# Side-chain substitutions in a minibinder against glutathione peroxidase

The target was glutathione peroxidase, represented by this sequence: MWMSCSNKANRVSSAPAPGTGANTGTAADPKKASEMFYSFKMKSIDGTEIDFNRFRGKKVLLVNTASKCGYTPQYKQLEELHQKMGDKLVILGFPANNFLRQEPGTNQEIAEFCQKNYGVTFQMFEKISVKGDDQHPLYKFLSDKSLNGWNDQEPTWNFCKYLVDENGNLVKFFKSGAEPMGEEILSAVQ

The starting design was a 65-residue minibinder: MNYTREYFLKKIEELKQLKDDLNFKKAFDEISDALYEAQKHGMKEIYEMLKKLYFQIKEEYEKHR

Modelled complex:
């Protein structure tokens, strides 16, 4: 009886296979995604290479930033969060000019702005593109579920945030208005 | 969410009201989303209207900071 093919449930409504059946393969395998995250090497805003492998075992908050945005005062709360969390949380700031060109300056100008106006001590990087045809591979990873295993959410504005857990799994996205010292972010990073 | 011209025109009026009410946090949140969606959906005229309004909101914010 060929019907033992078992469930030929013809009508299913439900479906699914997860026709899913490509799903686990389509969403990246968690170990593969985490190793991709830790494989990044990127230049700090002062030109030093930062190997993401050193972030293993720590939560990582990735933030696209700008100097001329209504949200730019969030740098203060990001620094407060950095100081509060100590070695448990790494904050990574990525200057980006993608949203109304609100980060037009050179890397040196951006670094001086952050230090002078907000006393930033968490890690800042060279300016990158966070969306579009020239999107940096890190932000492609963060916004492509087939790479990161979790979501397809791209940054929608300046000061969007992604959270990577201690095992390298991308687990949260926060919109620009989420305050770094607000309940939503504090509860996620503790 | 339907991102029609009518949706955006109503959003623009709501954003003007948020600006007049000095509700800057909500104004920035909502106009940032509106700018993104207008650009994503190719609503060029609406995008330019929202961009102008964004800078008006930012100017008011700086006056009251």
């Amino acid at each position: 009886m060929w019907m033992s093919c078992s469930n030929k449930a013809n009508r299913v409504s439900s479906a699914p296979a997860p026709g899913t059946g490509a799903n686990t393969g389509t969403a990246a395998d968690p170990k593969k995604a985490s190793e991709m995250f830790y494989s990044f090497k990127m230049k700090s805003i002062d030109g030093t290479e930062i190997d993401f492998n050193r972030f293993r075992g720590k939560k990582v908050l990735l933030v696209n930033t700008a100097s001329k945005c209504g949200y730019t005062p969030q740098y203060k709360q990001l620094e407060e969060l950095h100081q509060k969390m100590g070695d448990k949380l790494v904050i990574l700031g990525f200057p980006a000019n993608n949203f109304l060109r609100q980060e037009p300056g050179t890397n040196q100008e951006i670094a001086e702005f952050c230090q002078k106006n907000y006393g930033v001590t968490f890690q800042m990087f060279e300016k990158i593109s966070v969306k579009g045809d020239d999107q940096h591979p890190l932000y492609k990873f963060l916004s492509d579920k087939s790479l990161n295993g979790w979501n397809d959410q791209e940054p929608t504005w300046n000061f969007c945030k992604y959270l990577v857990d201690e095992n390298g799994n991308l687990v949260k996205f926060f919109k620009s208005g989420a305050e770094p010292m607000g309940e939503e972010i504090l509860s996620a990073v503790q | 969410m339907n991102y029609t011209r009518e949706y955006f025109l109503k959003k623009i009026e709501e954003l003007k009201q948020l600006k007049d009410d000095l509700n800057f946090k909500k104004a920035f949140d909502e106009i940032s989303d509106a700018l993104y969606e207008a650009q994503k959906h190719g609503m060029k005229e609406i995008y330019e209207m929202l961009k102008k309004l964004y800078f008006q909101i930012k100017e008011e914010y700086e006056k009251h900071r």

The site consisted mostly of target loops, which the binder met with its second and third helices. On helix 2, binder F28 and D29 engaged target Y71, while binder S32 and L35 lay against target W157. Binder K25 and Y36 hydrogen-bonded to the target's G177 backbone and E154, respectively, and binder D33 formed a salt bridge with target K175. On helix 3, binder K51, Y54 and F55 gathered around target L100, and binder K58 rested on target C69.

All structures and binding outcomes described here came from computational prediction, and none was measured. In each step, a script made substitutions in the baseline, meaning the best design up to that point.

## 1. Y47->F and Y61->F

The variant carrying Y47->F and Y61->F showed a large increase in predicted affinity over the starting design. Both tyrosines, on binder helix 3, had only grazed the target. Without their hydroxyl groups, the rings made closer contact, F47 with target L100 and F61 with target P73. Phenylalanine plausibly suited these nonpolar partners better, although the two contributions could not be separated.

Elsewhere, binder K25, F28 and K58 gained contacts with target E179, Y71 and K68, respectively, while target W157 lost its hydrogen bond to binder S32 and its packing with binder Y54. Both substitutions entered the baseline.

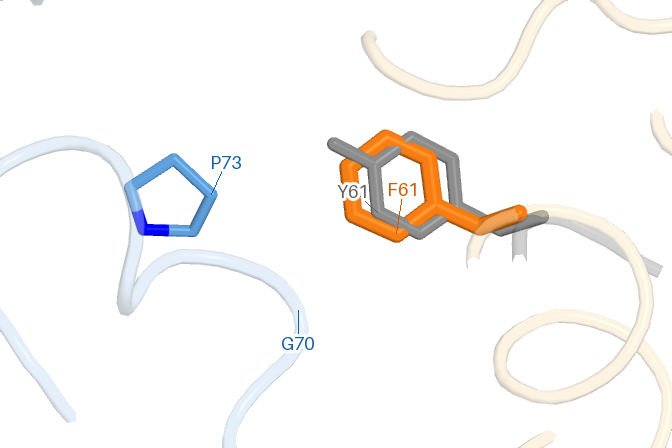
Binder Y61->F beside target G70 and P73, with the old side chain in gray, the new one in orange and target residues in blue. Each close-up shows one of several predicted models, with close polar atoms joined by dashes; the text counts only contacts that most of the models share.

## 2. S32->Y and D33->E

Following S32->Y and D33->E, the binder was predicted to bind far more weakly. On helix 2 of the baseline, S32 sat against target W157 and D33 paired with target K175, but the variant could not be placed reliably on the target. Tyrosine may have been too large for the space serine occupied, and glutamate, though still negative, may have reached too far for the salt bridge. Neither was kept.

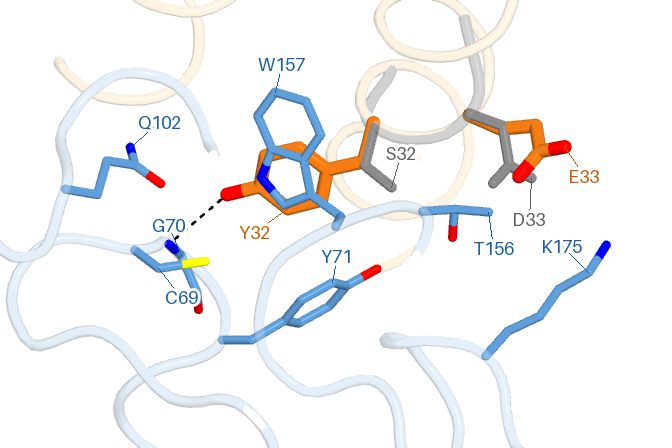
Binder S32->Y and D33->E, with target residues including Y71, W157 and K175.

## 3. S32->L

Binding was modelled for S32->L alone, which hurt it severely. The serine's close fit against target W157 gave way to a complex with no dependable arrangement. Since leucine and the earlier tyrosine both add bulk, the simplest inference was that this part of helix 2 had room only for a small residue. S32 stayed.

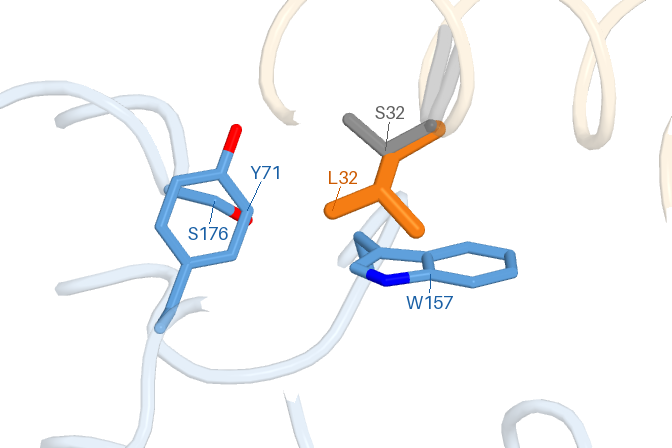
Binder S32->L, laid onto the earlier design's pose, near target Y71, W157 and S176.

## 4. Y36->K and F61->L

The mutant with Y36->K and F61->L was classified by the prediction as strongly affinity-reducing. Binder Y36, on helix 2, had hydrogen-bonded to target E154 and lain against both E154 and T156, while binder F61 had covered target P73. The variant's position was too uncertain to assign new contacts. Lysine might in principle pair with glutamate, but both substitutions removed an aromatic ring, and either loss could have been responsible. The baseline was unchanged.

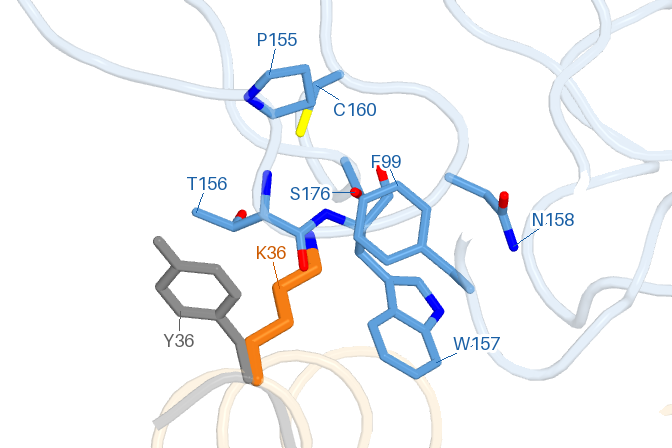
Binder Y36->K, superimposed on the earlier design's pose, with target residues including P155, T156 and W157.

## 5. F55->M

With F55->M on the binder, predicted affinity roughly matched the baseline. The phenylalanine on helix 3 had pressed against target L100, whereas methionine only brushed it, and binder K58 lost its packing with target C69. That these losses cost so little suggested some tolerance at position 55, at least for another hydrophobic residue. With no clear gain, F55 was retained.

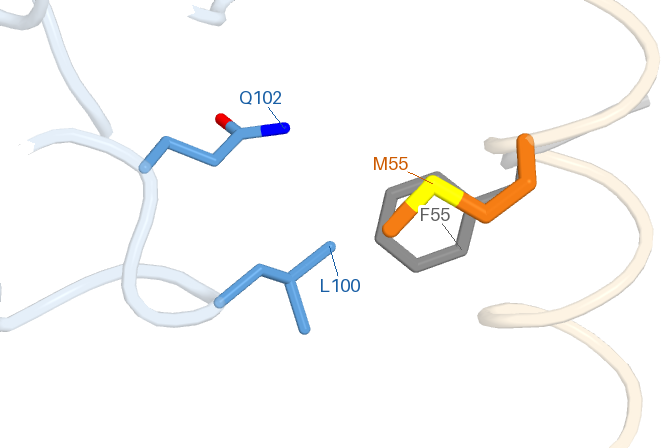
Binder F55->M beside target L100 and Q102.

## 6. N2->E and D21->E

After N2->E and D21->E, the binder was expected to bind more strongly. Position 2 lay in a loop and position 21 in helix 1, and neither made a persistent contact with the target before or after. The contacts therefore did not explain the gain. Added negative charge at position 2, or glutamate's greater helix propensity at position 21, may have acted indirectly. Both substitutions were carried forward.

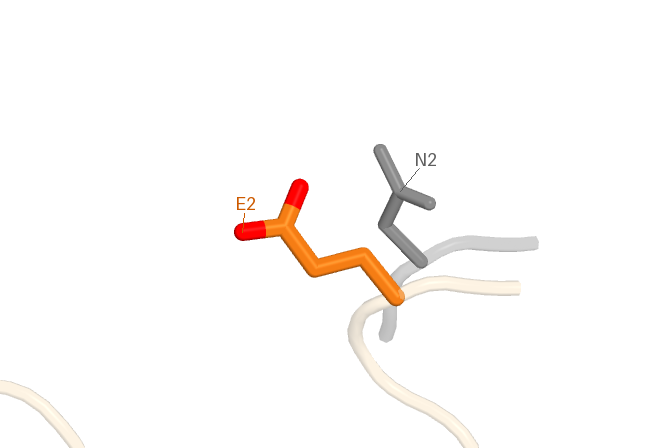
Binder N2->E, with no target residue close enough to be drawn.

## 7. K58->Y

The next substitution evaluated was K58->Y, which helped predicted binding. In the baseline, this helix 3 lysine lay along target K68 and C69 and hydrogen-bonded to the K68 backbone. Tyrosine gave up that bond but extended the packing to target G70. A flat ring can lie closely over glycine, which has no side chain to obstruct it, and removing a positive charge beside target K68 may also have helped. Y58 joined the baseline.

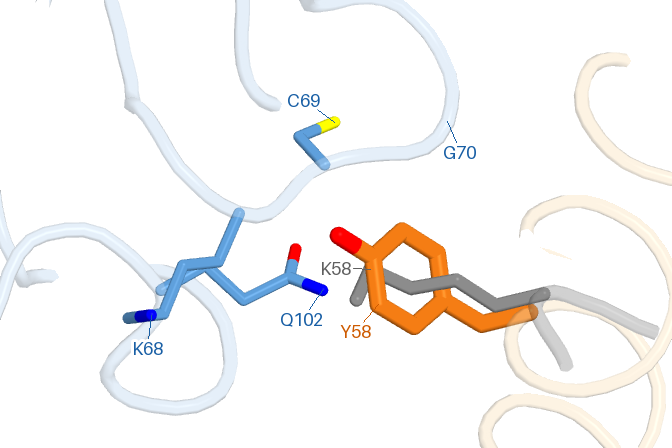
Binder K58->Y with target K68, C69, G70 and Q102.

## 8. Y58->W and F61->R

The combination of Y58->W and F61->R was computed to be strongly affinity-reducing. Binder W58 touched the same target residues as the tyrosine had. Binder R61 stayed against target G70 and added a hydrogen bond to its backbone, but no longer covered target P73. On helix 2, binder S32 regained its hydrogen bond to target W157, while binder F28 lost its packing with target Y71. The new polar contacts apparently failed to make up for the lost nonpolar ones, though a cost from the larger tryptophan could not be excluded. The pair was discarded.

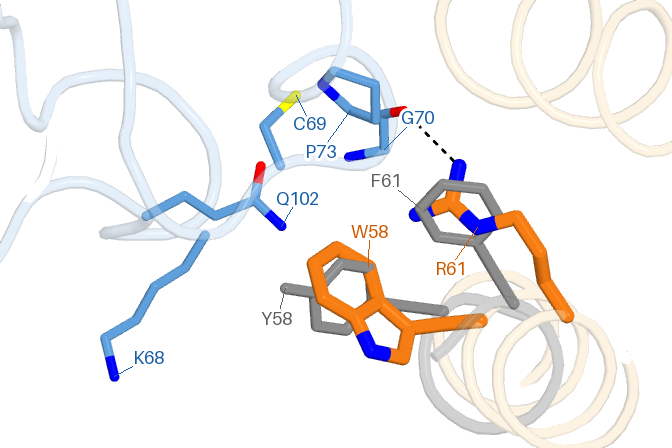
Binder Y58->W and F61->R, with target residues including K68, C69, G70 and P73.

## 9. Y36->N

The Y36->N variant had lower predicted affinity than the baseline. Asparagine still reached target T156 but lost both the hydrogen bond and the packing with target E154, probably because it was too short to span the gap. A new salt bridge between binder K25 and target E179 did not appear to compensate, and Y36 remained.

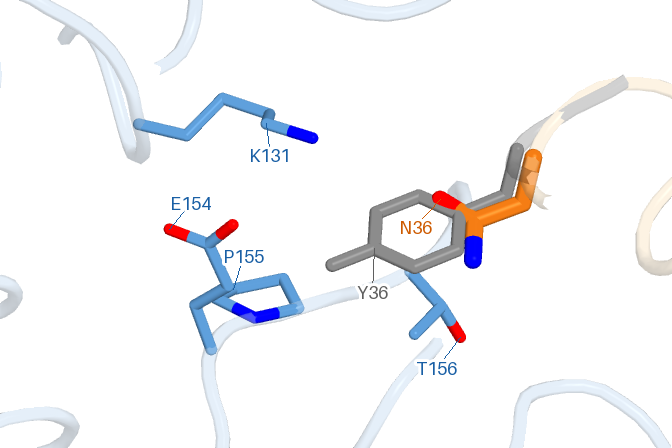
Binder Y36->N near target K131, E154, P155 and T156.

## 10. K25->N and F61->D

Following K25->N and F61->D, modelled binding was much weaker. Binder K25, on helix 2, had reached the target's G177 backbone and E179, and binder F61 had covered target G70 and P73. No reliable complex emerged for the variant. Asparagine lacks lysine's reach and charge, and aspartate would bring a charge to a largely nonpolar patch, so either could have done the damage. Neither was adopted.

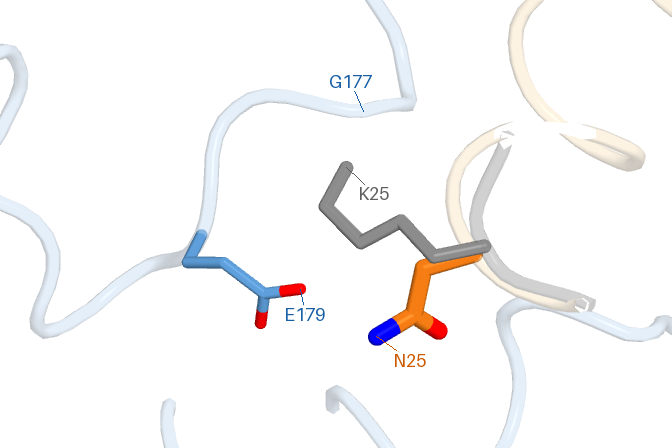
Binder K25->N beside target G177 and E179.

## 11. F28->Y and L35->F

Binding was evaluated for F28->Y with L35->F, which together hurt it greatly in the prediction. Both positions lay on helix 2, where F28 had fitted against target G70 and Y71, and L35 against target W157. The variant's placement was uncertain. Each substitution enlarged an already packed side chain, so crowding was a plausible cause, as was burial of the new hydroxyl at position 28. The baseline stood.

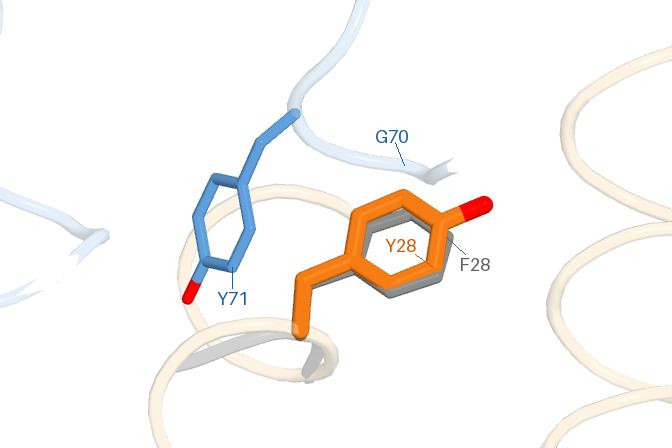
Binder F28->Y, overlaid on the earlier design's pose, beside target G70 and Y71.

## 12. E21->S

The E21->S mutant was predicted to be approximately affinity-neutral. Neither side chain at this helix 1 position made lasting contact with the target. Because serine favors helices less than glutamate does, the result weakened the idea that helix propensity explained step 6, without establishing N2->E as the cause. E21 was kept.

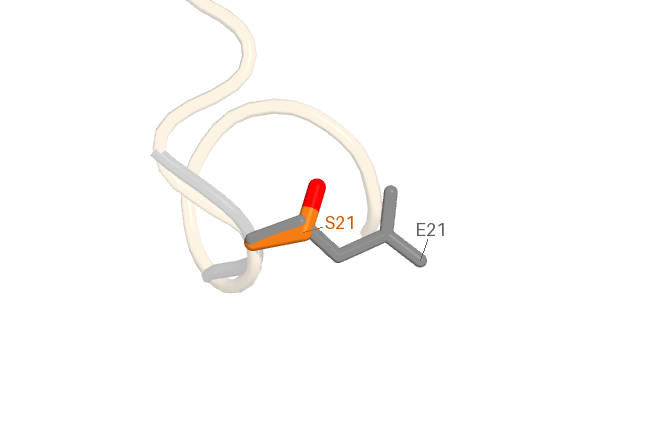
Binder E21->S, with no target residue near enough to appear.

## 13. Y54->H

With Y54->H on the binder, computed affinity decreased. From helix 3, the tyrosine had rested against target L100 and Q102 and hydrogen-bonded to the target's Q102 and G70 backbone. Histidine preserved only the L100 contact. Although it is aromatic and can form hydrogen bonds, it was probably too short to tie these target loops together. Y54 was retained.

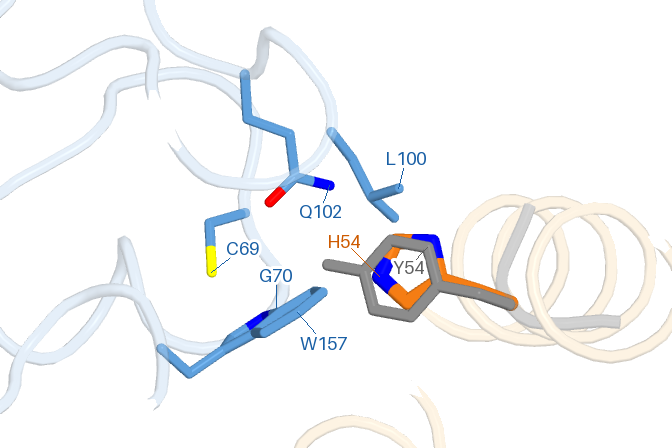
Binder Y54->H among target C69, G70, L100, Q102 and W157.

## 14. F28->L and D29->A

After F28->L and D29->A, the binder was expected to bind far more weakly. Both helix 2 residues had made backbone hydrogen bonds with target Y71, reinforced by the packing of F28 and a side-chain hydrogen bond from D29. The variant yielded no trustworthy binding geometry. Losing the ring, the carboxylate or both may have loosened the hold on target Y71, and the substitutions were dropped.

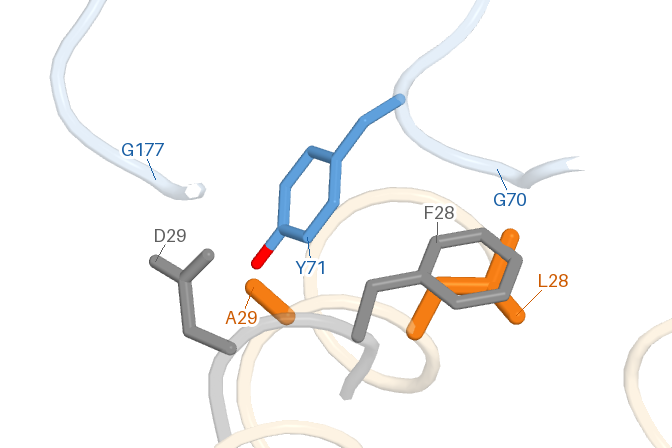
Binder F28->L and D29->A with target G70, Y71 and G177.

## 15. D33->Q and K51->M

Binding was computed for D33->Q with K51->M, which hurt it markedly. On helix 3, methionine lay against target L100 as the lysine had. On helix 2, neutral glutamine lost the salt bridge to target K175 and only skimmed that residue and target T156. Binder K25 also lost its packing with target E179. The missing charge pair seemed the likelier cause, although K51->M was not tested alone. Neither substitution was carried forward.

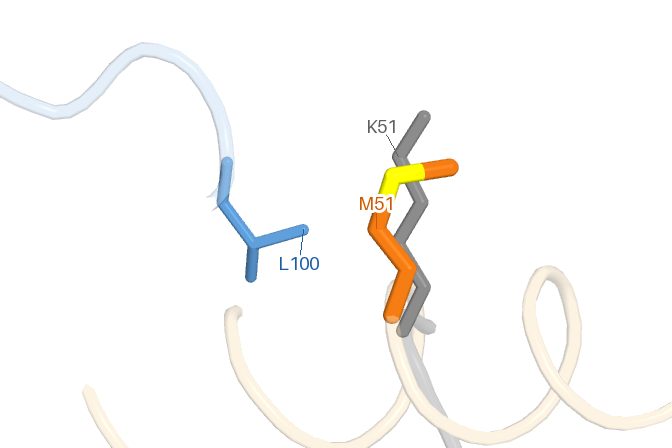
Binder K51->M beside target L100.

## 16. Y36->N and F47->Y

The mutant bearing Y36->N and F47->Y was classed as affinity-reducing in the prediction. As in step 9, binder N36 kept contact with target T156 but lost E154, and binder K25 gained a salt bridge to target E179. Position 47, by now only grazing target L100, did the same as tyrosine. The resemblance to Y36->N alone suggested that position 47 mattered little, which pointed indirectly to Y61->F as the main contributor in step 1. The variant was not adopted.

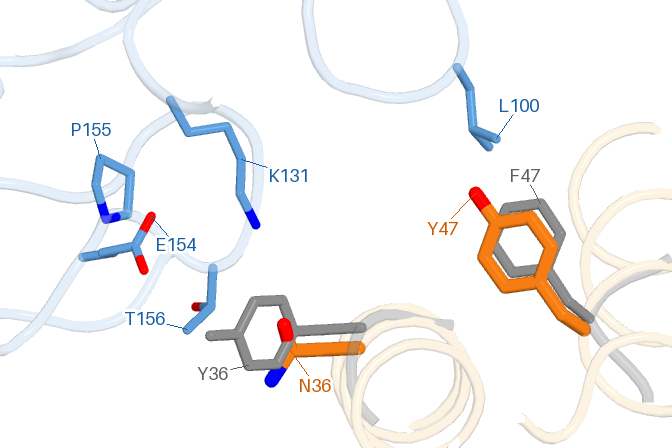
Binder Y36->N and F47->Y, with target residues including L100, E154 and T156.

## The final design and what the predictions favor

The best design was the baseline established in step 7: MEYTREYFLKKIEELKQLKDELNFKKAFDEISDALYEAQKHGMKEIFEMLKKLYFQIYEEFEKHR

It carried N2->E, D21->E, Y47->F, K58->Y and Y61->F and was predicted to bind far better than the starting design. Its interface was modelled with confidence and also included a hydrogen bond from the binder's terminal R65 to target Y118.

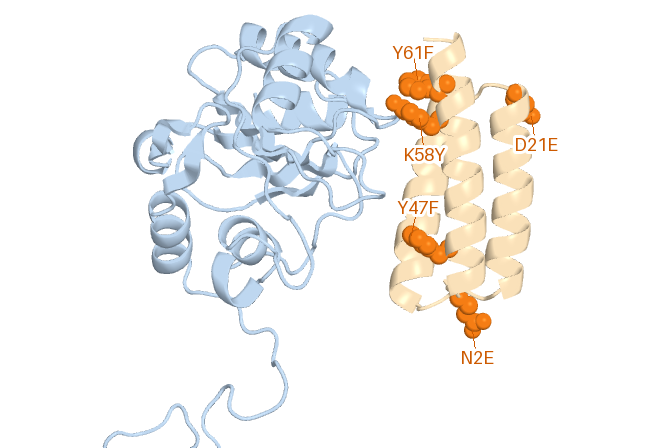
The final complex, with the target in pale blue, the binder in pale orange and side chains that differ from the start as orange spheres.

On binder helix 3, the predictions favored aromatic rings over the target's K68, C69, G70 and P73, with tyrosine at position 58 and phenylalanine at 61, although 61 was never changed alone. They also favored tyrosine at 54, long enough to hydrogen-bond to target G70 and Q102. Binder positions 47 and 55, near target L100, appeared more tolerant.

On binder helix 2, single substitutions supported a small residue at 32 against target W157 and tyrosine at 36 reaching target E154. Paired substitutions suggested, less directly, keeping binder F28 and D29 at target Y71, binder D33 opposite target K175, binder L35 on target W157 and binder K25 near target G177 and E179. The predictions argued against adding bulk to the closely packed face of helix 2, shortening the tyrosines at 36 and 54, and probably also neutralizing position 33 or placing a charge at 61.